Designing a nanobody against a lasso peptide biosynthesis B2 protein

The target was the lasso peptide biosynthesis B2 protein from Sphingopyxis sp., and the sequence used may be a single domain of it. The binder was a nanobody of 122 residues, whose three variable loops (CDR1, CDR2 and CDR3) usually do most of the binding. No binding was ever measured here: the structures, and every effect described below, were computed by a structure prediction model.

Target sequence: MTRIGAWEVGRRRFEASLWLRFGGLSPTVERWRQLRARSVRRLGRGRLAASAGDVSDLARGYADARLYVPARRRCVPDSLAMIYSLWRRGHDAELYFGVRLEPFAAHCWVQSGDLLLSDPLDIVREFTPVFRL

Starting binder sequence: QVQLQESGGGLVQAGGSLRLSCAASGSTSSILISGWYRQAPGKEREFVATIFSLGNTKYADSVKGRFTISRDNAKNTVYLQMNSLKPEDTAVYYCAVNPLSRFSGGGPFDYWGQGTQVTVSS

This is the structural model for those sequences.
């Protein structure tokens, strides 16, 4: 299992930001669907199911490597960067987009099944999921 | 562009029931949030109920247990079943939605209906 390093985090974070800035949310979501499909083809369909322990270690590795990336933390581009890094390693993670109505806010996070990878439960429970990738 | 048409309002006795409908037309794919708000004369618009595209619902405390929001995805229609109605439920009821293409941050709802009057007499 290949560790997630700062160069990869920086690259994936930059790519996500570029797509969001110039393409907007809908085209970026479609592009990420294509990236997931490419990862499935490259690794074979059965290789997207890895152990929960492995995916947690990778998510912590992403968070640690992120400290060295000179970009503001933002939930959408960071979630996109994390999830692509996980898909490339065969993990079947999902990106959730959710809203809180009072006061209004939107948030984006990554989880694998019931396992939260990018955010603690205290944060995620404030939001109602409206979309997943 | 989404157009919303409310229906089902009217006059009803206290303790009675009404079912409001909100039919969406136009570019209705990817509607993520649908909701009902109400406004009584001289008062601020207030939240009533919301249904999220993944199925979760949320209600104002004043209507919990009496009102039920639901959705028919095949018809692009959102319903508000209102039971045990009280005179204080008298208001214009508005349907509102937010599709994915407009989700980027203006507020929870970008498209609103014209409203339907609900009047509850004692």
């Amino acid at each position: 299992m290949t560790r997630i390093g700062a160069w990869e985090v920086g690259r994936r974070r930059f790519e996500a930001s570029l797509w969001l800035r110039f393409g907007g949310l809908s085209p970026t979501v479609e592009r990420w669907r294509q990236l997931r499909a490419r990862s499935v083809r490259r690794l074979g369909r059965g290789r997207l199911a890895a152990s929960a322990g492995d995916v947690s270690d990778l998510a912590r590795g992403y968070a640690d490597a992120r400290l060295y990336v000179p970009a503001r933390r933002r939930c959408v581009p960071d979630s996109l960067a994390m999830i692509y890094s996980l898909w490339r390693r065969g993990h079947d993670a999902e990106l959730y987009f959710g809203v809180r109505l009072e006061p209004f806010a939107a948030h984006c996070w990554v989880q694998s099944g019931d396992l939260l990878l990018s955010d603690p439960l205290d944060i995620v429970r404030e939001f109602t999921p409206v979309f997943r990738l | 562009q989404v157009q919303l048409q409310e229906s089902g309002g009217g006059l009803v006795q206290a303790g009675g029931s009404l079912r409001l409908s909100c039919a969406a037309s136009g570019s209705t794919s990817s509607i993520l949030i649908s909701g009902w708000y109400r406004q009584a004369p001289g008062k601020e618009r207030e939240f009533v109920a919301t249904i999220f595209s993944l199925g979760n619902t949320k209600y104002a405390d004043s209507v919990k247990g009496r009102f039920t929001i639901s959705r028919d995805n095949a018809k692009n229609t959102v319903y508000l079943q209102m039971n045990s109605l009280k005179p204080e439920d008298t208001a214009v009821y508005y349907c509102a939605v937010n599709p994915l293409s407009r989700f980027s941050g203006g507020g929870p709802f970008d498209y609103w209906g014209q409203g339907t009057q609900v009047t509850v007499s004692s």

Residues are numbered straight along each chain as shown, not by an antibody numbering scheme. The starting design had no settled place on the target. The model could not commit to one arrangement, so no contact could be assigned to any binder residue. The loops did carry plenty of greasy side chains, among them Ile33 in CDR1, Phe52 and Leu54 in CDR2, and Leu100 and Phe103 in CDR3. Each variant below was compared with the parent sequence, meaning the best design so far, and replaced it only if it was predicted to do better.

The first edit was P108N, near the end of the binder's CDR3. Following P108N, this binder was predicted to bind the target less tightly than the parent sequence, which stayed as it was. Neither Pro108 nor Asn108 had a reliable position against the target, so contacts cannot explain the drop. One possible reason is that proline stiffens a loop, and asparagine gives that stiffness up.

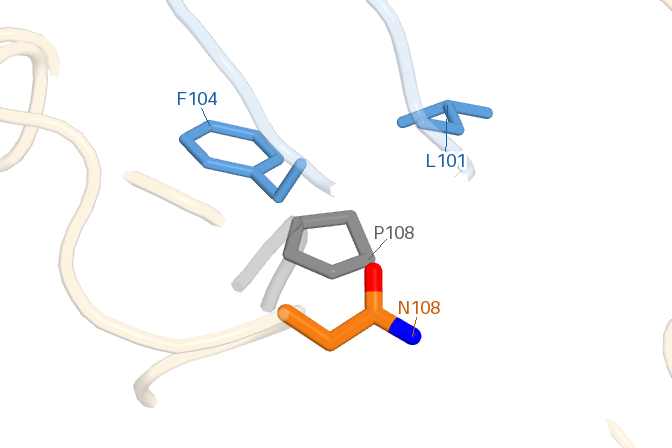
Close-up of P108N, with the old binder laid onto the new pose: old side chain gray, new one orange, and target residues Leu101 and Phe104 blue. Throughout, dashed lines are the polar contacts of just the one model drawn; the text follows the consensus of the predictions, so the two can differ.

The second edit, S101D, put a negative charge in the middle of CDR3. Once S101D was made, the predicted interaction with the target was preserved, about as in the parent sequence, and the edit was not carried forward. No dependable contact was seen for Ser101 or for Asp101, so the model offered no view of what the charge was facing.

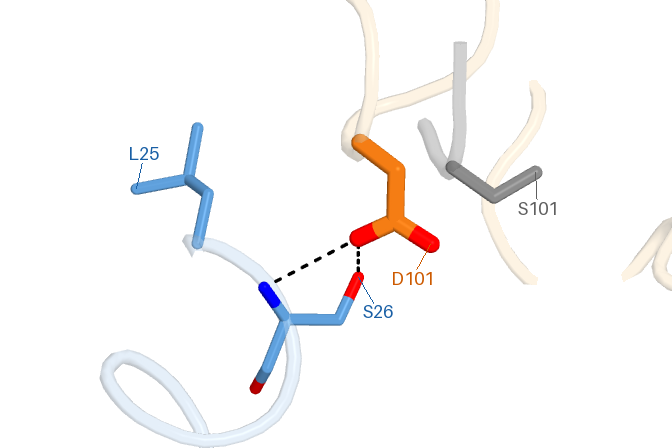
Close-up of S101D, with target residues Leu25 and Ser26.

Next came I33A, in CDR1. Carrying I33A, the binder was predicted to bind worse than the parent sequence, which was kept. The pose was again unsettled before and after. Alanine keeps the greasy character of isoleucine but has far less bulk, so lost hydrophobic surface is a reasonable guess at the cause, though no contact confirms it.

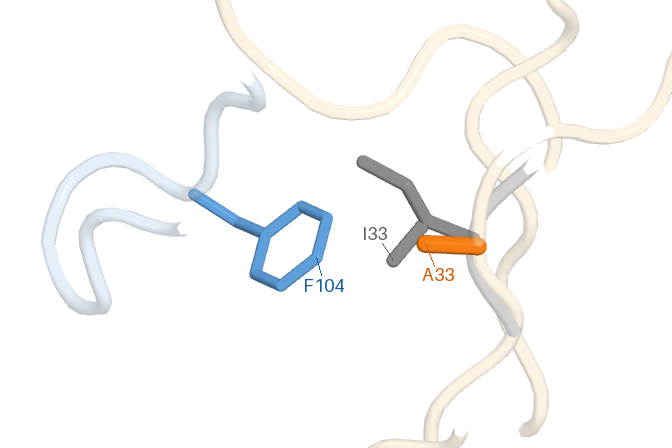
Close-up of I33A, with the old binder laid onto the new pose and target residue Phe104 drawn.

F52D replaced a large aromatic ring in CDR2 with a small charged group. Affinity of the binder for the target following F52D, with the parent sequence as reference, was predicted to decrease, and the parent did not change. Neither residue could be placed against the target. If position 52 faces a greasy surface, a carboxylate would be a poor substitute for a ring, but at this stage that was only an inference.

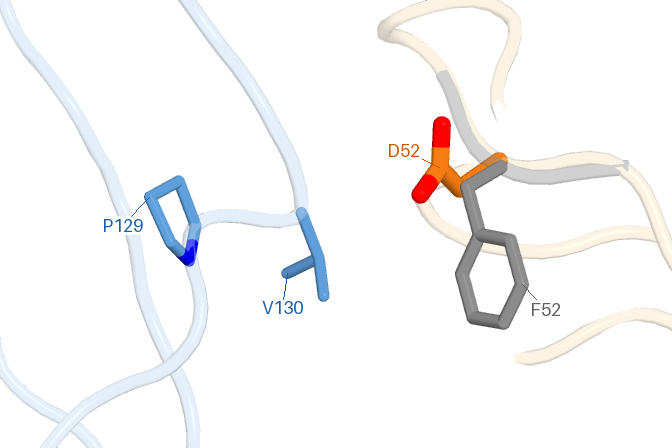
Close-up of F52D, with the old binder laid onto the new pose and target residues Pro129 and Val130 drawn.

N98L exchanged a polar side chain for a greasy one near the start of CDR3. Binding strength for the N98L variant seemed, by prediction, higher than for the parent sequence, and N98L became part of the new parent. Asn98 had no reliable contact, while Leu98 lightly touched the target's Phe104. A hydrophobic side chain probably suits that neighbor better than an amide. The touch was slight, though, and by itself hardly accounts for the gain. The binder now had a pose in which contacts could be read.

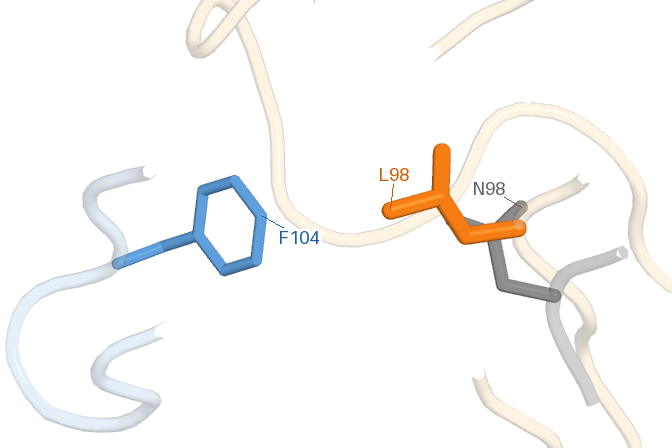
Close-up of N98L, with target residue Phe104.

L54V trimmed a side chain at the tip of CDR2. With L54V applied, binding to the target was presumably reduced, and the parent sequence was retained. In the parent, Leu54 lay against the target's Pro129, Val130 and Phe131. With Val54 the model no longer gave a dependable placement. Valine is just as greasy but shorter, so it may fill this contact less well.

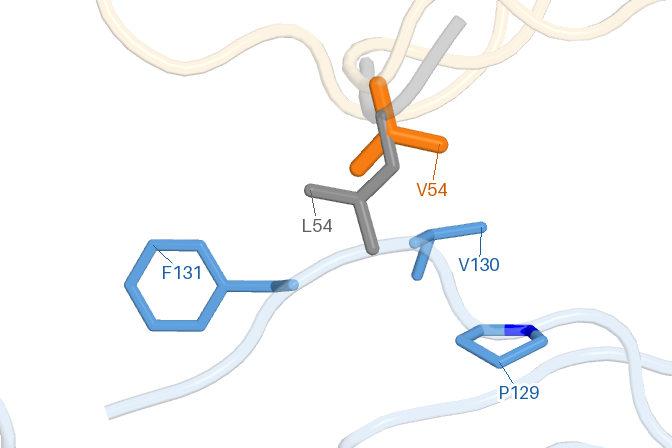
Close-up of L54V, with target residues Pro129, Val130 and Phe131.

The next variant made two edits at once, F52S in CDR2 and L100P in CDR3. Following F52S/L100P, this binder was predicted to bind the target much less tightly than the parent sequence, which was left unchanged. Phe52 had sat against the target's Val99, Leu101, Thr128 and Val130, and Leu100 against its Leu25, Val29, Phe97 and Phe131. Neither replacement had a reliable contact. Two greasy side chains vanished together, one for a small polar residue and one for a proline, so the damage cannot be divided between them.

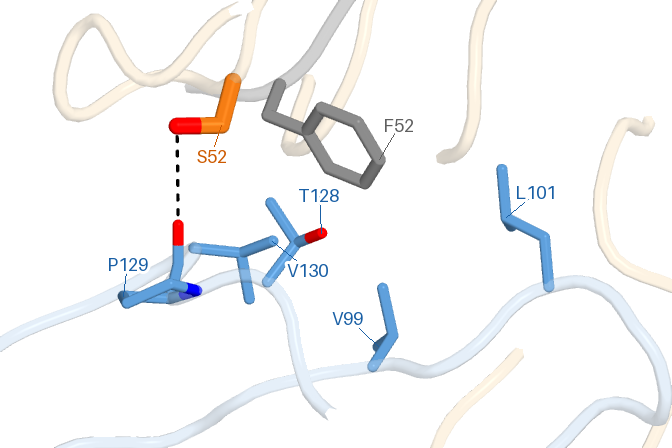
Close-up of F52S, with target residues Val99, Leu101, Thr128, Pro129 and Val130.

F103M swapped an aromatic ring in CDR3 for a flexible, greasy chain. Once F103M was made, the predicted interaction with the target was preserved at about the level of the parent sequence, so the edit was not adopted. Phe103 had covered the target's Leu25, Phe97, Val99 and Ala106, whereas Met103 kept only Phe97 and Ala106. Elsewhere, Leu98 settled more firmly on the target's Phe104, while Leu100 lost Phe97 and Phe131. The near tie may reflect methionine still being hydrophobic, with gains and losses roughly balancing.

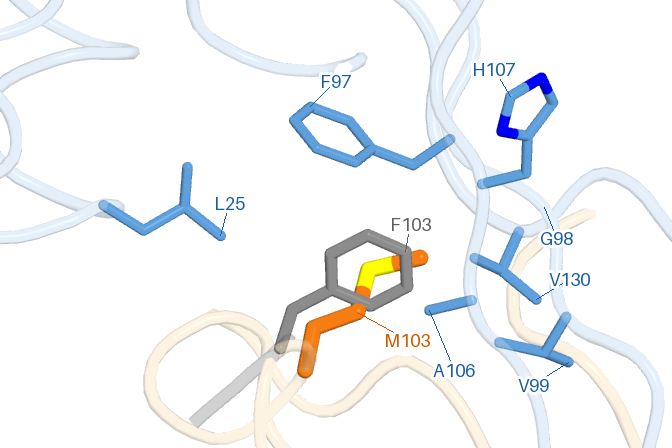
Close-up of F103M, with target residues Leu25, Phe97, Gly98, Val99, Ala106, His107 and Val130.

L54F returned to the tip of CDR2, this time with a larger side chain. Carrying L54F, the binder was predicted to bind far better than the parent sequence, and the edit was carried forward beside N98L. Phe54 met the same target residues as Leu54 had, Pro129, Val130 and Phe131, while the binder's Asn56 gave up its contact with the target's Thr128. The list of neighbors therefore does not explain the gain. The broader aromatic surface of phenylalanine may cover the same greasy patch more fully.

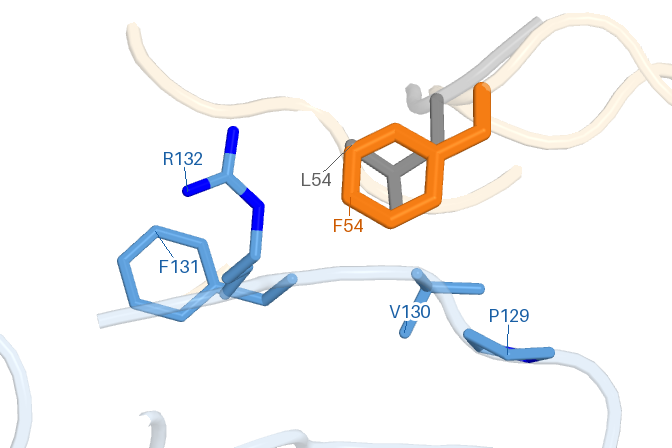
Close-up of L54F, with target residues Pro129, Val130, Phe131 and Arg132.

L98E placed a negative charge where the parent had a leucine. Affinity of the binder for the target following L98E, with the parent sequence as reference, was predicted to decrease sharply, and the parent stood. Leu98 had only grazed the target's Phe104, and Glu98 had no dependable contact. A charged group is a poor partner for an aromatic ring in greasy surroundings, which fits the result, although so large a drop from so light a contact is not fully explained.

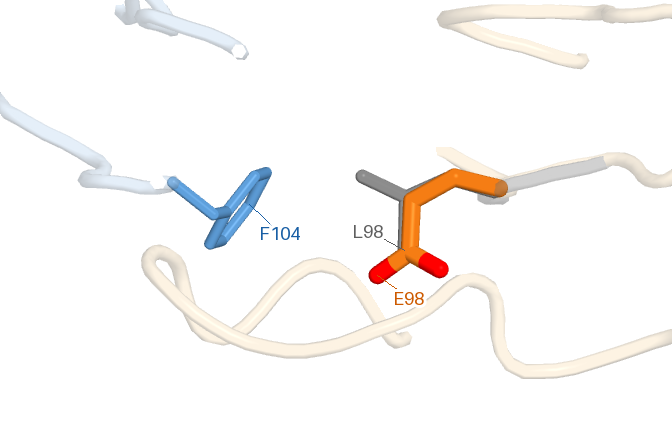
Close-up of L98E, with the variant laid onto the earlier design's pose and target residue Phe104 drawn.

L100Y brought a bulky aromatic residue into CDR3. Binding strength for the L100Y variant seemed, by prediction, far lower than for the parent sequence, which was kept. Leu100 had rested against the target's Leu25, Phe97 and Phe131, and Tyr100 could not be placed with any assurance. Tyrosine is both larger and more polar than leucine, and this variant alone cannot say which property mattered.

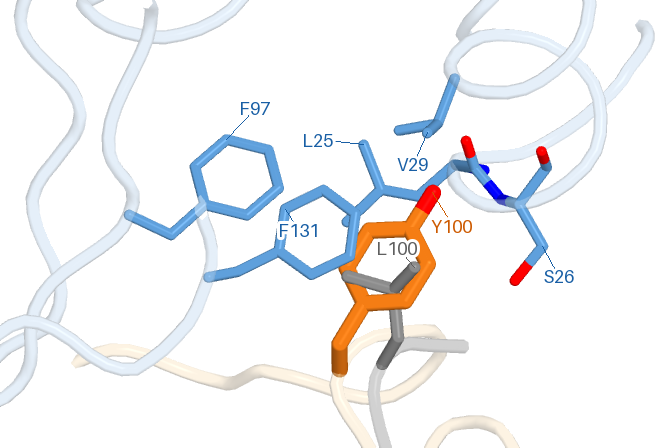
Close-up of L100Y, with the variant laid onto the earlier design's pose and target residues Leu25, Ser26, Val29, Phe97 and Phe131 drawn.

F54L/G105H undid the edit at position 54 and added a histidine in CDR3. With F54L/G105H applied, binding to the target was presumably reduced, and the parent sequence remained. Leu54 kept the target's Pro129 and Val130 but lost Phe131. Gly105 had brushed the target's Phe104 and Ala106, and His105 held no steady contact. New contacts from the binder's Asn56 to Thr128 and from Leu100 to Val29 did not make up the difference. The earlier gain from L54F suggests that restoring leucine was costly, but the share due to G105H was not isolated.

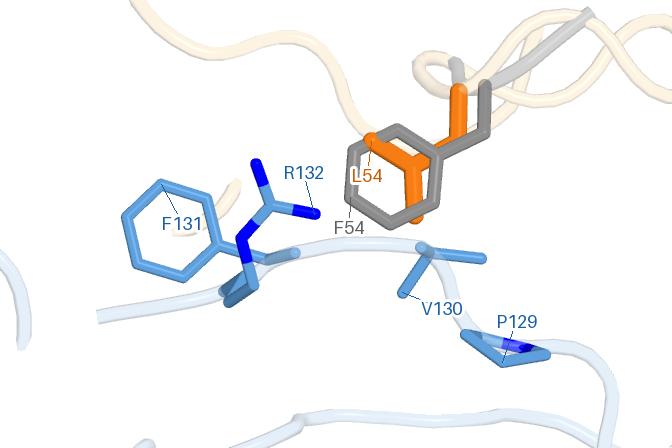
Close-up of F54L, with target residues Pro129, Val130, Phe131 and Arg132.

S101F put a large ring where the parent had a small serine. Following S101F, this binder was predicted to bind the target much less tightly than the parent sequence, which did not change. Ser101 had lightly touched the target's Ser26, while Phe101 had no reliable contact. The likeliest reason is bulk: a side chain this large may not fit beside Ser26.

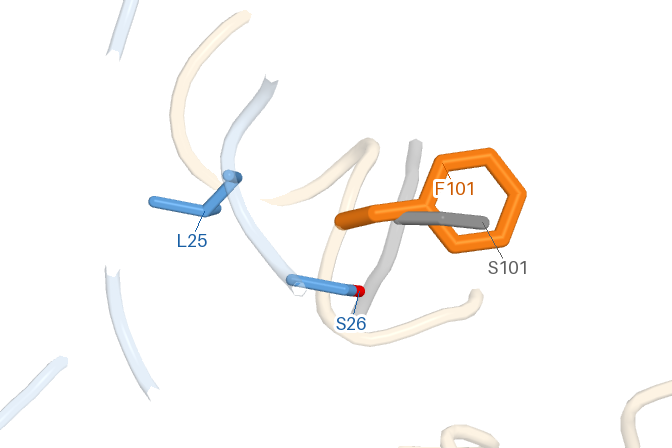
Close-up of S101F, with the variant laid onto the earlier design's pose and target residues Leu25 and Ser26 drawn.

L100F tested an aromatic residue without tyrosine's hydroxyl. Once L100F was made, the predicted interaction with the target was badly undermined, and the parent sequence was retained. The contacts of Leu100 with the target's Leu25, Phe97 and Phe131 were again replaced by no dependable placement. Because phenylalanine is thoroughly greasy, polarity cannot be the whole story at position 100. The size or shape of the ring is the simpler inference.

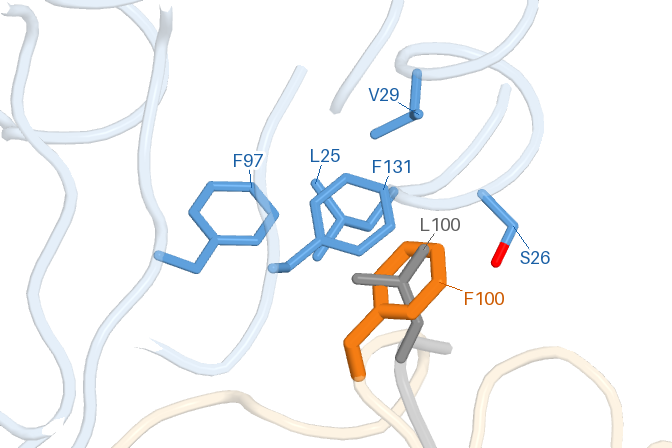
Close-up of L100F, with the variant laid onto the earlier design's pose and target residues Leu25, Ser26, Val29, Phe97 and Phe131 drawn.

F52W enlarged the aromatic side chain in CDR2. Carrying F52W, the binder was predicted to bind far worse than the parent sequence, which was kept. Phe52 had contacted the target's Val99, Leu101, Thr128 and Val130, and Trp52 had no settled position there. Tryptophan is aromatic too, so its extra size is the probable problem.

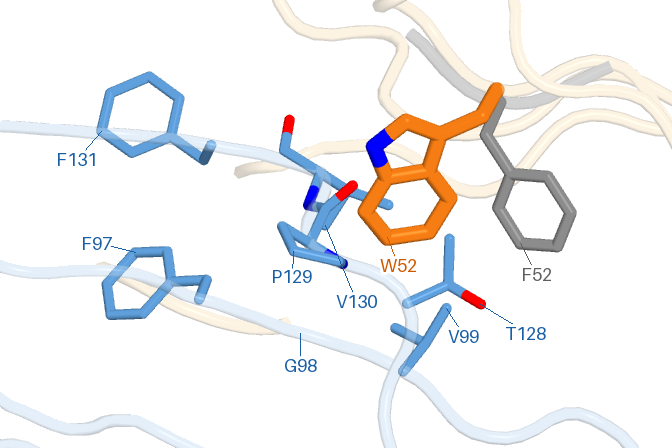
Close-up of F52W, with the variant laid onto the earlier design's pose and target residues Phe97, Gly98, Val99, Thr128, Pro129, Val130 and Phe131 drawn.

F52Y/S104G made a gentler change at position 52 and removed a side chain in CDR3. Affinity of the binder for the target following F52Y/S104G, with the parent sequence as reference, was predicted to increase, and both edits entered the parent. Tyr52 kept all four of Phe52's target neighbors, Val99, Leu101, Thr128 and Val130. Gly104 lightly touched the target's Ala106, where Ser104 had no steady contact. Tyrosine keeps the ring and adds a polar hydroxyl, but the two edits were never separated, so neither can claim the gain.

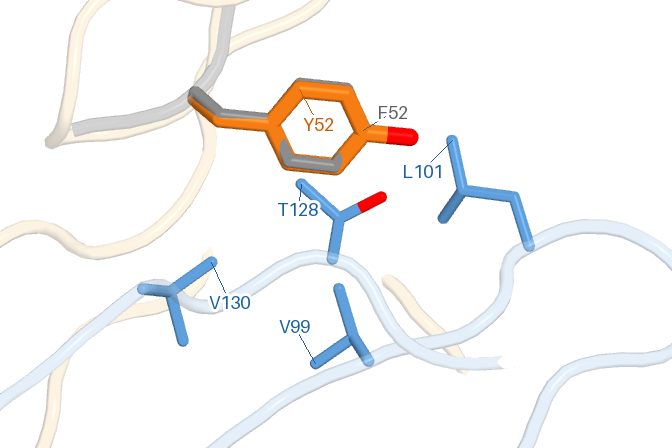
Close-up of F52Y, with target residues Val99, Leu101, Thr128 and Val130.

Y52S/F103M removed two aromatic rings together. Binding strength for the Y52S/F103M variant seemed, by prediction, far lower than for the parent sequence, which stood. Tyr52 had its four target neighbors, and Phe103 touched the target's Leu25, Phe97, Val99, Ala106 and His107. Neither replacement had a reliable contact. F103M alone had come out about even in an earlier parent, which points toward Y52S as the heavier loss, but the background had changed since and the pair was not split.

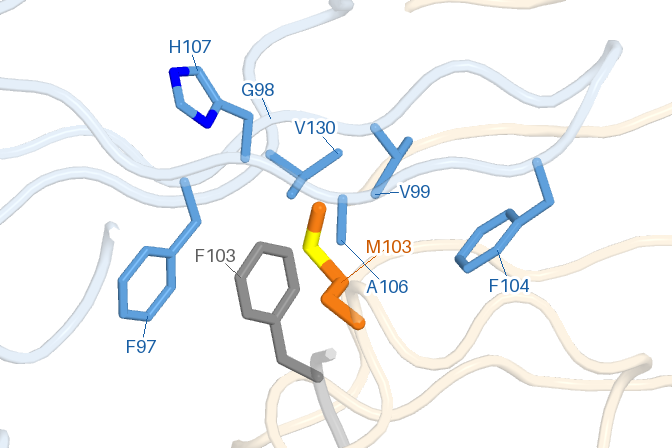
Close-up of F103M, with the variant laid onto the earlier design's pose and target residues Phe97, Gly98, Val99, Phe104, Ala106, His107 and Val130 drawn.

The best design overall was therefore the one carrying N98L, L54F, F52Y and S104G. It was predicted to bind far better than the starting design, with moderate confidence in its modelled interface.

Final binder sequence: QVQLQESGGGLVQAGGSLRLSCAASGSTSSILISGWYRQAPGKEREFVATIYSFGNTKYADSVKGRFTISRDNAKNTVYLQMNSLKPEDTAVYYCAVLPLSRFGGGGPFDYWGQGTQVTVSS

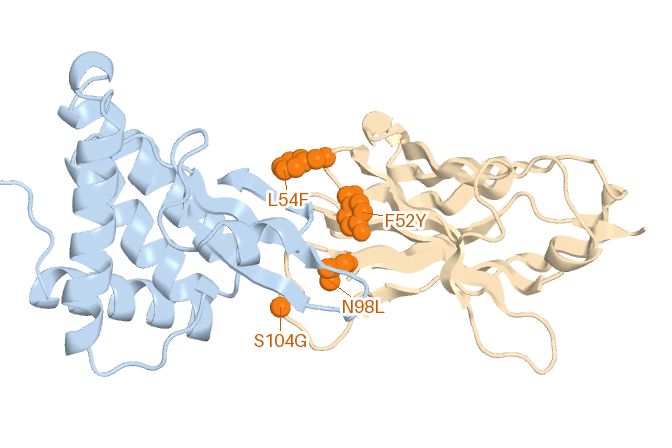
The whole final complex, with the target pale blue, the binder pale orange, and the side chains that differ from the start shown as orange spheres.

What this target wants from a binder, as far as the predictions go, is a well-fitted greasy surface. The target offers Leu25 from a helix, Phe97, Val99, Ala106, Val130 and Phe131 from strands, and Leu101 and Phe104 from loops. In CDR2, the predictions favor phenylalanine at position 54, over leucine and valine, against Pro129, Val130 and Phe131. Position 52 favors a ring of moderate size: phenylalanine and tyrosine both kept their contacts, tryptophan was predicted to be far worse, and aspartate also lost ground. Serine there appeared only in losing pairs. Between them, the side chain of the binder's Ser53 makes a modelled hydrogen bond to the backbone of the target's Val130, a contact worth keeping though no edit tested it.

In CDR3, leucine is favored at position 100, where both aromatic replacements were predicted to be far worse and proline failed only as part of a pair. Position 98 favors leucine over asparagine and strongly disfavors glutamate. Position 103 wants a hydrophobic side chain, with phenylalanine the safer choice and methionine a possible equal. At position 101 a small residue is the cautious choice, since phenylalanine was strongly disfavored; aspartate made little difference, but only before there was a settled pose. Pro108, which rests on the target's Phe104 in the final model, and Ile33 in CDR1, which rests on Val99, are best left alone. The main things to avoid are charge at positions 52 and 98, and extra bulk where a side chain already fits.